Shaping a nanobody against ribosomal protein uL29

How does a binder grip a mostly helical surface where charged side chains, which favor water, lie among greasy ones, which favor burial? That is the problem posed by this site on large ribosomal subunit protein uL29 from Chloroflexota. Every structure and binding change here is a computed prediction, not an observation.

Target: MYSAELRAMSDDELGDKLEELKQDMLTMRLNYSIGELTDTSEFKKSRRTIARIETILRQRQLAAQVASEES

Starting nanobody: QVQLQESGGGLVQAGGSLRVSCAASGRTSSIRNMAWFRQAPGKEREFLAAMTFSGMTMYGDSVRGRFTISRDYAKNSVDLQLDGLRPEDTAVYYCAAIPKAGVPIIASTVDYWGQGTQVTVSS

Folding the sequences together gives this model.
């Protein structure tokens, strides 16, 4: 689930996805800290997805701000 | 309440493959994390793999690269593909459900267990 799929989501869907990812990151960090997980590839993928969502939301916020100022 | 039903266990030769499936019923909307554990005789339950609510996957070191967790939307199940099986993989394989967010996926945080399915790997 990457950039094109994320850009197809609404702001509400992206917000929900962001919260889901943050909770899942906490679960993964906890499993890592107790030795039940040593593969960090999902951490990196999750951080990238979170950053992409935050960027998309920021871009949409800026675009809406510009449209409002022009009307 | 959530009920978990495992299937797909059996006898397989070393180097072989099996696919075990876990179907959930009941209040499945409250489930957040699904996981697979196994228990060999005289040993504690061992974490194998998990899929989080957002679809992230986690694997125990002993099975990383050999087992693959996935969701089968047609069967509404969470499956574990077991490849490169060894006699040491012989165990009862348990499906687990954890409805609570933000907790580790370990045996003590599991709220719902299936009955288990036997996987036996011959040498």
């Amino acid at each position: 689930m990457y950039s094109a799929e994320l850009r197809a989501m609404s702001d509400d869907e992206l917000g929900d996805k962001l919260e889901e990812l943050k909770q899942d990151m906490l679960t993964m960090r906890l499993n890592y800290s107790i030795g039940e997980l040593t593969d960090t590839s999902e951490f990196k993928k999750s951080r990238r997805t979170i950053a992409r969502i935050e960027t998309i939301l920021r871009q949409r916020q800026l675009a809406a701000q510009v449209a409002s100022e022009e009307s | 309440q959530v009920q978990l039903q495992e299937s797909g266990g059996g006898l397989v030769q070393a180097g072989g493959s099996l696919r075990v499936s876990c179907a959930a019923s009941g209040r499945t909307s409250s489930i957040r994390n699904m996981a697979w554990f196994r228990q060999a005789p005289g040993k504690e339950r061992e974490f194998l793999a998990a899929m989080t609510f957002s679809g992230m996957t986690m694997y125990g070191d002993s099975v990383r690269g050999r087992f693959t967790i996935s969701r089968d939307y047609a069967k509404n199940s969470v499956d574990l593909q077991l490849d490169g099986l060894r006699p040491e993989d012989t165990a009862v394989y348990y499906c687990a459900a954890i409805p609570k967010a933000g907790v580790p996926i370990i045996a003590s945080t599991v709220d719902y267990w299936g009955q288990g399915t036997q996987v036996t790997v011959s040498s």

Numbering runs sequentially along each chain, without an antibody scheme. At the start, the nanobody's CDR2 loop lies against target E20, D24 and M28, CDR3 meets target T27, L30 and N31, and the framework reaches target T38 and D39. Each candidate makes swaps in the nanobody and is compared with the parent, the best design so far.

Problem: Is the CDR3 candidate A101→G + I105→L a tighter or looser binder than the parent?

Solution: Far looser, as predicted. In the parent, A101 touches target Q23, while I105 rests on target T27 and hydrogen-bonds through its backbone to target N31. The candidate has no reliable pose, so neither swap can be singled out.

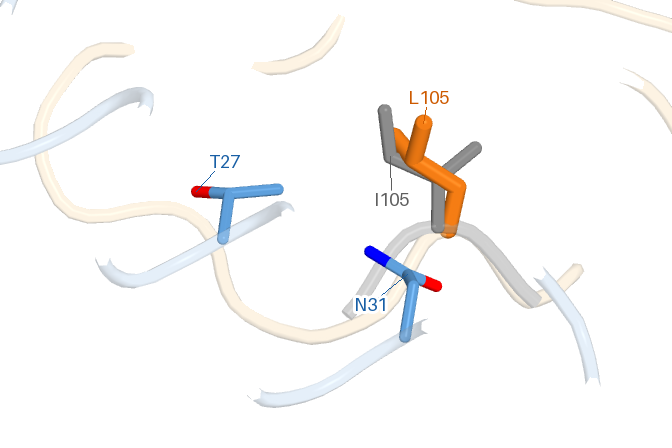
I105→L near target T27 and N31, with the old side chain gray, the new one orange and target residues blue. Here and below, any dashes link polar atoms that lie close in one sampled model; the text follows the consensus of the predictions, so the two can differ.

Problem: Would V103→I in CDR3 bind better or worse than the parent?

Solution: About the same in the model, so the parent stays. Either residue hydrogen-bonds to target T27 through its backbone, which probably explains why the extra carbon matters little.

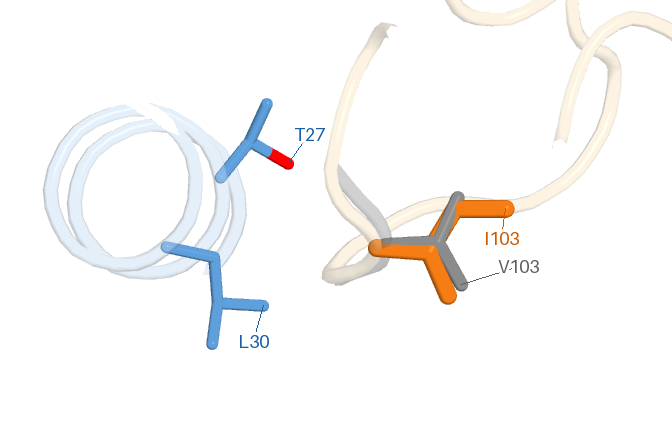
V103→I near target T27 and L30.

Problem: Does S54→T + Y59→V in CDR2 cost any binding?

Solution: No, predicted binding improves, and this becomes the parent. T54 keeps serine's hydrogen bonds to target D24 and, with its added methyl, extends its contact from target E20 to L21 and D24. Position 59 only grazes the target either way. Binder T57 and D61 gain backbone hydrogen bonds to target E42 and E36, respectively. The swaps share the credit.

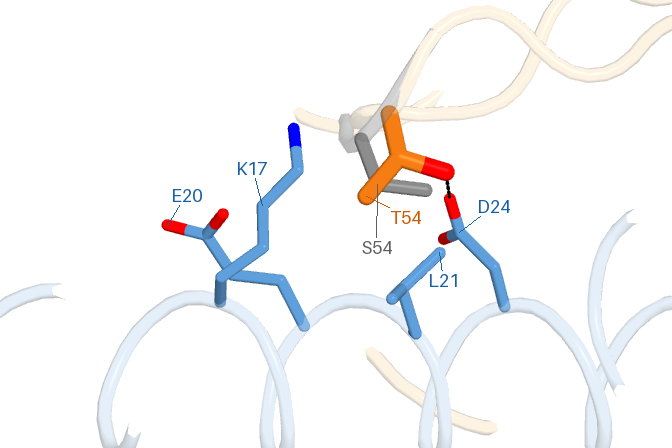
S54→T among target K17, E20, L21 and D24.

Problem: Would N33→Y in CDR1 + F53→Y in CDR2 make the binder better?

Solution: Probably not; it looks worse in the model. Y33 hydrogen-bonds to target D24 and T27, which asparagine only brushed. But Y53 loses phenylalanine's contact with target E20 and its backbone bond to D24, as binder T54 also loses its backbone bond there. The loosened CDR2 may outweigh the new bonds.

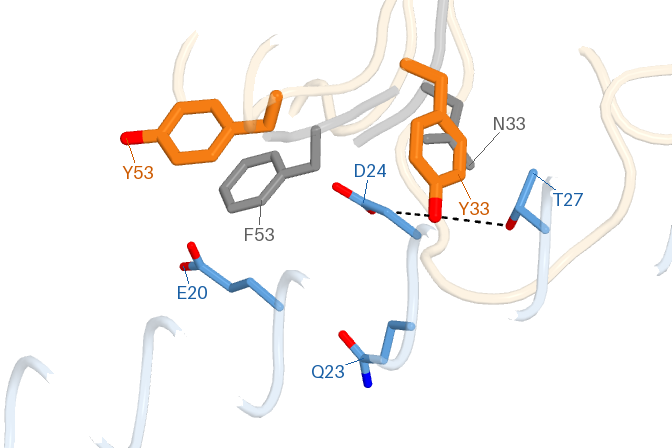
N33→Y + F53→Y near target E20, Q23, D24 and T27.

Problem: Does T57→N in CDR2 + I105→S in CDR3 undermine what the parent does well?

Solution: Yes, severely, by prediction. No dependable pose emerges. The parent's T57 has a backbone bond to target E42, and serine offers little to replace I105's nonpolar cover over target T27, but either swap could be responsible.

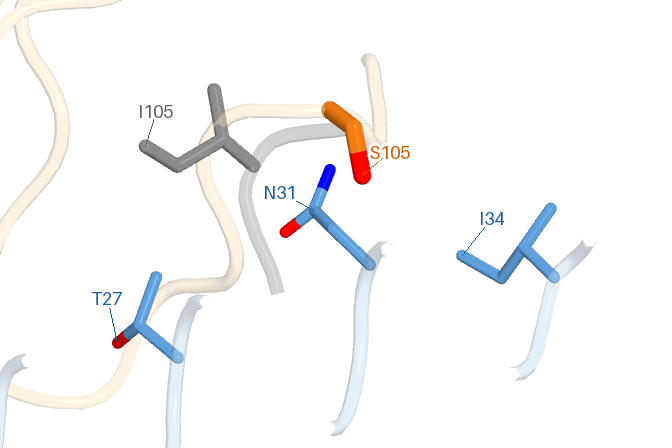
I105→S, laid onto the parent's pose, near target T27, N31 and I34.

Problem: Does I105→Y alone give a tighter or looser binder?

Solution: Much looser, in the prediction, and again the pose is uncertain. This swap isolates position 105 as sensitive. Isoleucine's compact, branched shape may fit beside target T27 and N31 where a ring cannot.

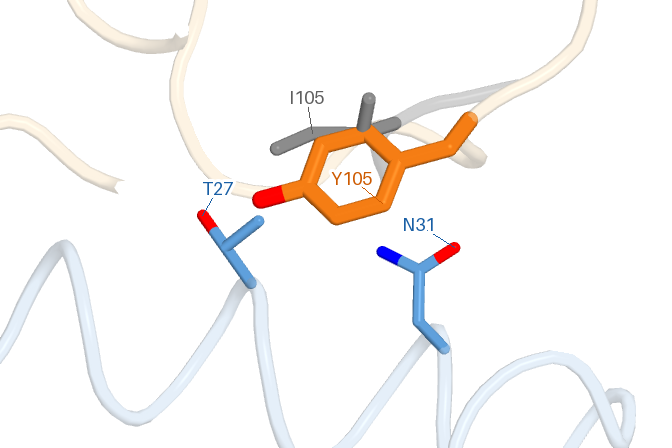
I105→Y near target T27 and N31.

Problem: Would T54→S + M58→S in CDR2 bind better or worse?

Solution: Far worse, the model says. S54 keeps the hydrogen bonds to target D24 but loses close packing with E20 and D24. S58 still meets target M28 and L37 but not N31. The backbone bonds to target E42 and E36 also go. Trimming both side chains plausibly leaves the interface underfilled.

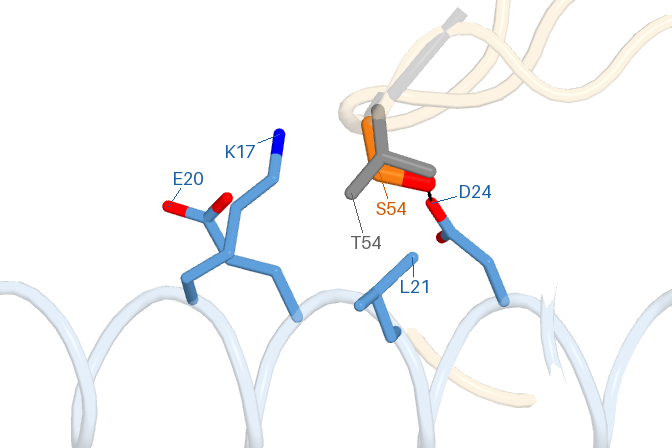
T54→S among target K17, E20, L21 and D24.

Problem: Does T52→L + G55→Q in CDR2 cost any binding?

Solution: No, it gains predicted binding and becomes the parent. L52 gives up threonine's hydrogen bond to target D24 but lies against both D24 and T27. Q55 only skims target D24 and E42, and binder P104 picks up target I34. Added nonpolar contact may repay the lost bond, though neither swap is isolated.

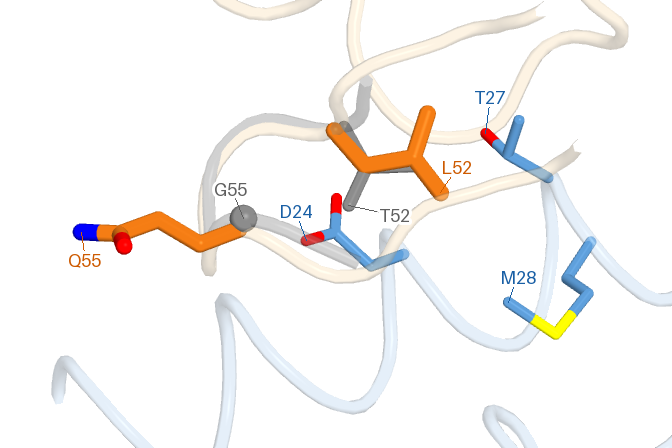
T52→L + G55→Q near target D24, T27 and M28.

Problem: Would T54→V make the binder better?

Solution: Probably not; predicted binding falls. Valine has threonine's shape with a methyl replacing the hydroxyl. It keeps the packing and adds target K17, but loses the side-chain hydrogen bond to D24. That carboxylate apparently needs a polar partner here.

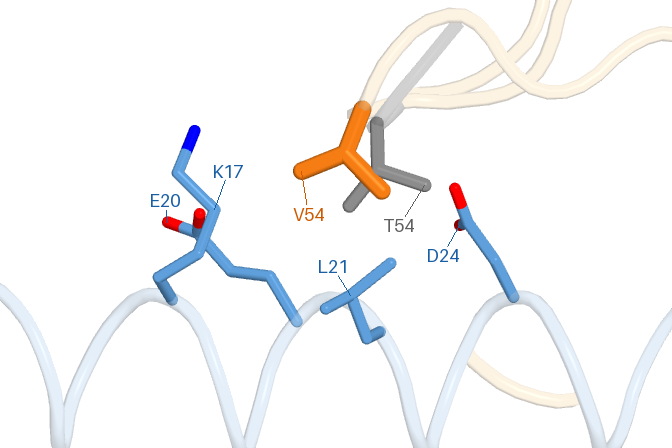
T54→V among target K17, E20, L21 and D24.

Problem: Does L52→S undermine the parent's hold?

Solution: Yes, the predicted loss is large. Serine hydrogen-bonds to target D24 but gives up leucine's packing against D24 and T27, and binder F53 and T54 lose their backbone bonds to D24. Leucine's bulk may help seat the whole loop.

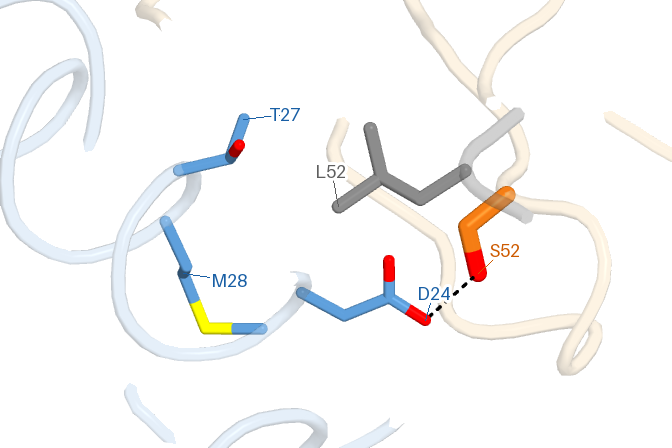
L52→S near target D24, T27 and M28.

Problem: Is the CDR2 candidate M56→Y a tighter or looser binder?

Solution: Tighter, as modelled, and it becomes the parent. Methionine lay against target D24, M25, M28 and S46. Tyrosine instead contacts target L21, E42, K45 and S46 and hydrogen-bonds to T49, while binder T57 gains another bond to E42. Binder L52 shifts from target T27 to M28. A broad ring with a polar tip seems to suit this mixed patch.

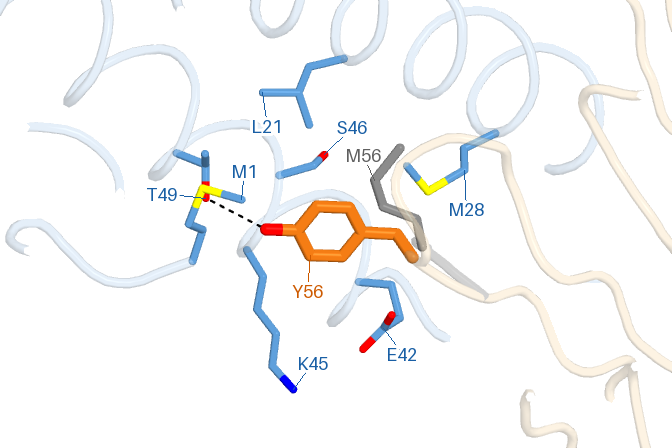
M56→Y among target L21, M28, E42, K45, S46 and T49.

Problem: Would N33→H in CDR1 bind better or worse?

Solution: Neither; predicted binding is about level, and the parent stays. Histidine, like asparagine, hardly reaches target D24 and T27, so the interface changes little.

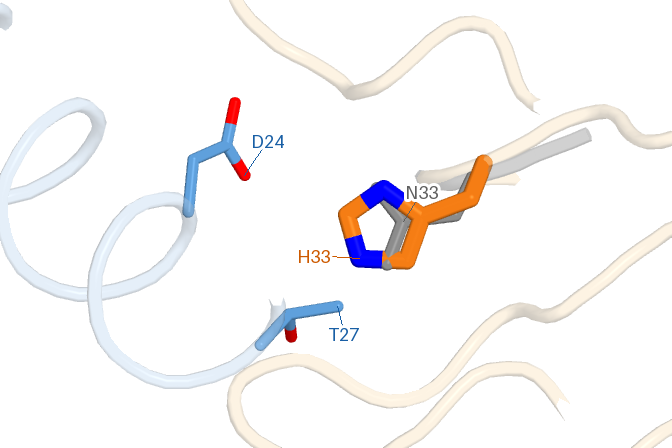
N33→H near target D24 and T27.

Problem: Does L52→Y cost any binding?

Solution: Yes, a great deal is lost in the model. Tyrosine keeps leucine's contacts with target D24 and M28 and adds T27, but binder Y56 loses its contact with target E42, and binder D61 its hold on target E36. The ring may be too bulky, nudging other parts of the interface apart.

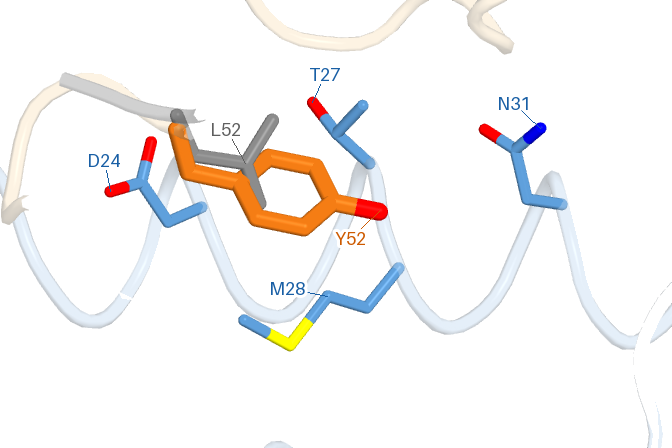
L52→Y near target D24, T27, M28 and N31.

Problem: Would T54→W + V59→Y make the binder better?

Solution: Probably not; the prediction is far worse. Tryptophan reaches target M1 and K17 and hydrogen-bonds to E20, but gives up the side-chain bond to D24. Y59 remains peripheral. Binder T57 and D61 lose their bonds to target E42 and E36, suggesting that the added bulk shifts the loop.

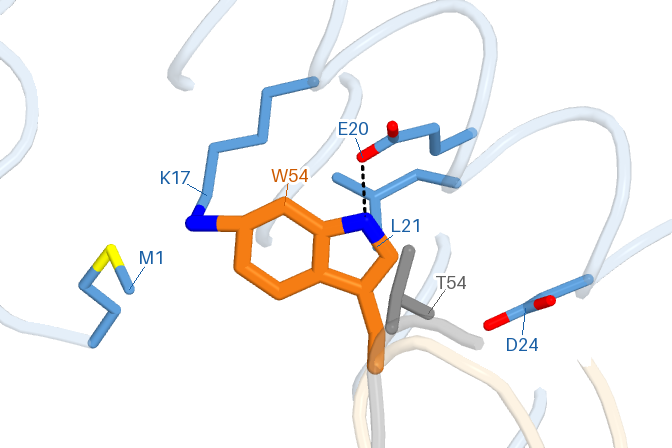
T54→W among target M1, K17, E20, L21 and D24.

Problem: Does T54→M + Y56→T undermine the parent's hold?

Solution: Yes, predicted binding weakens. M54 adds contact with target K17 but has no hydroxyl for D24. The short T56 touches target M28 and E42, losing L21, K45, S46 and the bond to T49. Either loss could contribute.

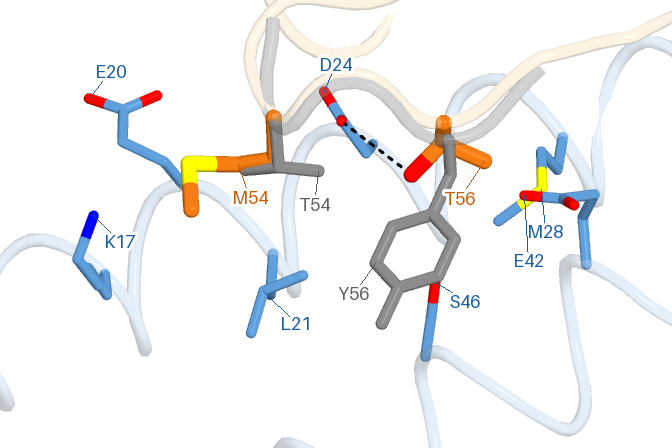
T54→M + Y56→T near target E20, L21, D24, M28, E42 and S46.

Problem: Is T54→S + P104→L, spanning CDR2 and CDR3, a tighter or looser binder?

Solution: Far looser, by prediction. S54 again sheds packing against target E20 and D24. L104 extends proline's contact with target L30 to N31 and I34, but binder V103's backbone bond moves from target T27 to N31, and binder I105 leaves T27. Losing proline's rigidity may reshape CDR3, though the serine may also be to blame.

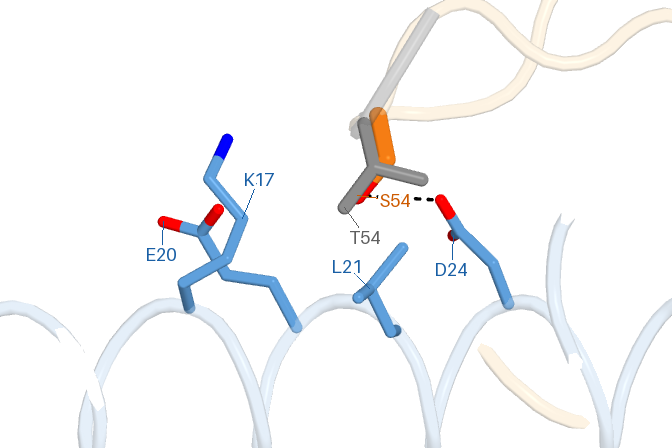
T54→S among target K17, E20, L21 and D24.

Problem: Would V59→Y + I105→L bind better or worse?

Solution: Far worse, as computed. L105 retains isoleucine's contacts with target T27 and N31, and Y59 brushes target E36 in place of L37, so local contacts explain little. Farther away, binder Y56 loses its bond to target T49 and binder D61 its bond to target E36. Which swap causes this is unresolved.

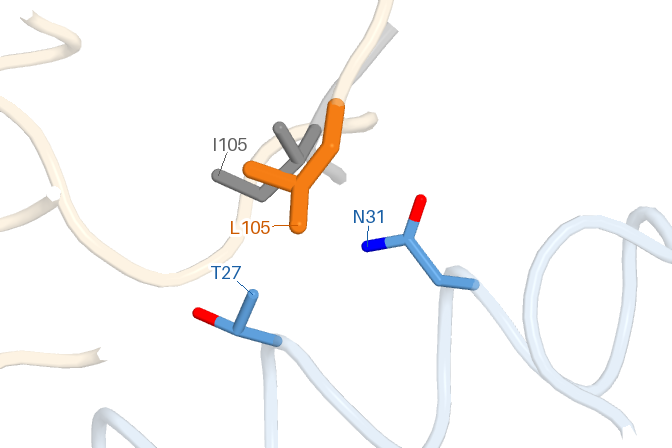
I105→L near target T27 and N31.

The best design carries T52→L + S54→T + G55→Q + M56→Y + Y59→V. It is predicted to bind far better than the start, with a confidently modelled interface.

Final nanobody: QVQLQESGGGLVQAGGSLRVSCAASGRTSSIRNMAWFRQAPGKEREFLAAMLFTQYTMVGDSVRGRFTISRDYAKNSVDLQLDGLRPEDTAVYYCAAIPKAGVPIIASTVDYWGQGTQVTVSS

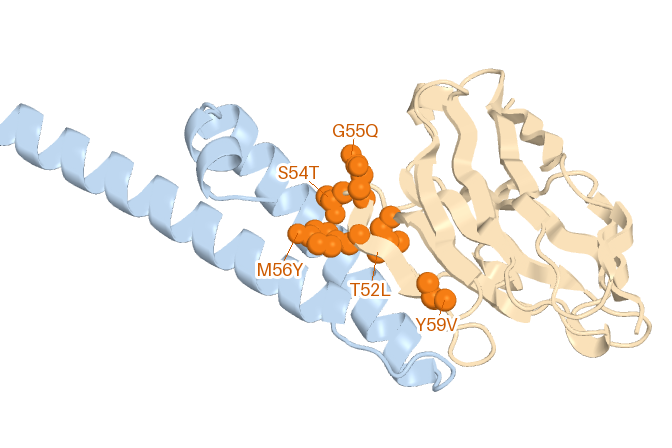
The final complex, with the target pale blue, the nanobody pale orange and side chains that differ from the start as orange spheres.

The predictions favor a CDR2 fitted closely around target D24. Binder position 52 suits a medium nonpolar side chain such as leucine, with serine apparently too small and tyrosine too large. Position 54 suits threonine, which offers both a hydroxyl for target D24 and a methyl for packing. Position 56 suits tyrosine, reaching across to target T49.

Around this core, the predictions favor keeping binder F53 against target E20, T57 bonded to target E42, M58 over target M28 and L37, and framework D61 on the target's E36–T38 loop. In CDR3, they favor keeping P104 and especially I105, since every candidate that replaces it fares far worse. Conservative swaps at binder positions 33 and 103 change little. What they disfavor is removing the hydroxyl at 54, or gaining local contacts at the expense of the hydrogen bonds to target D24, E36 and E42.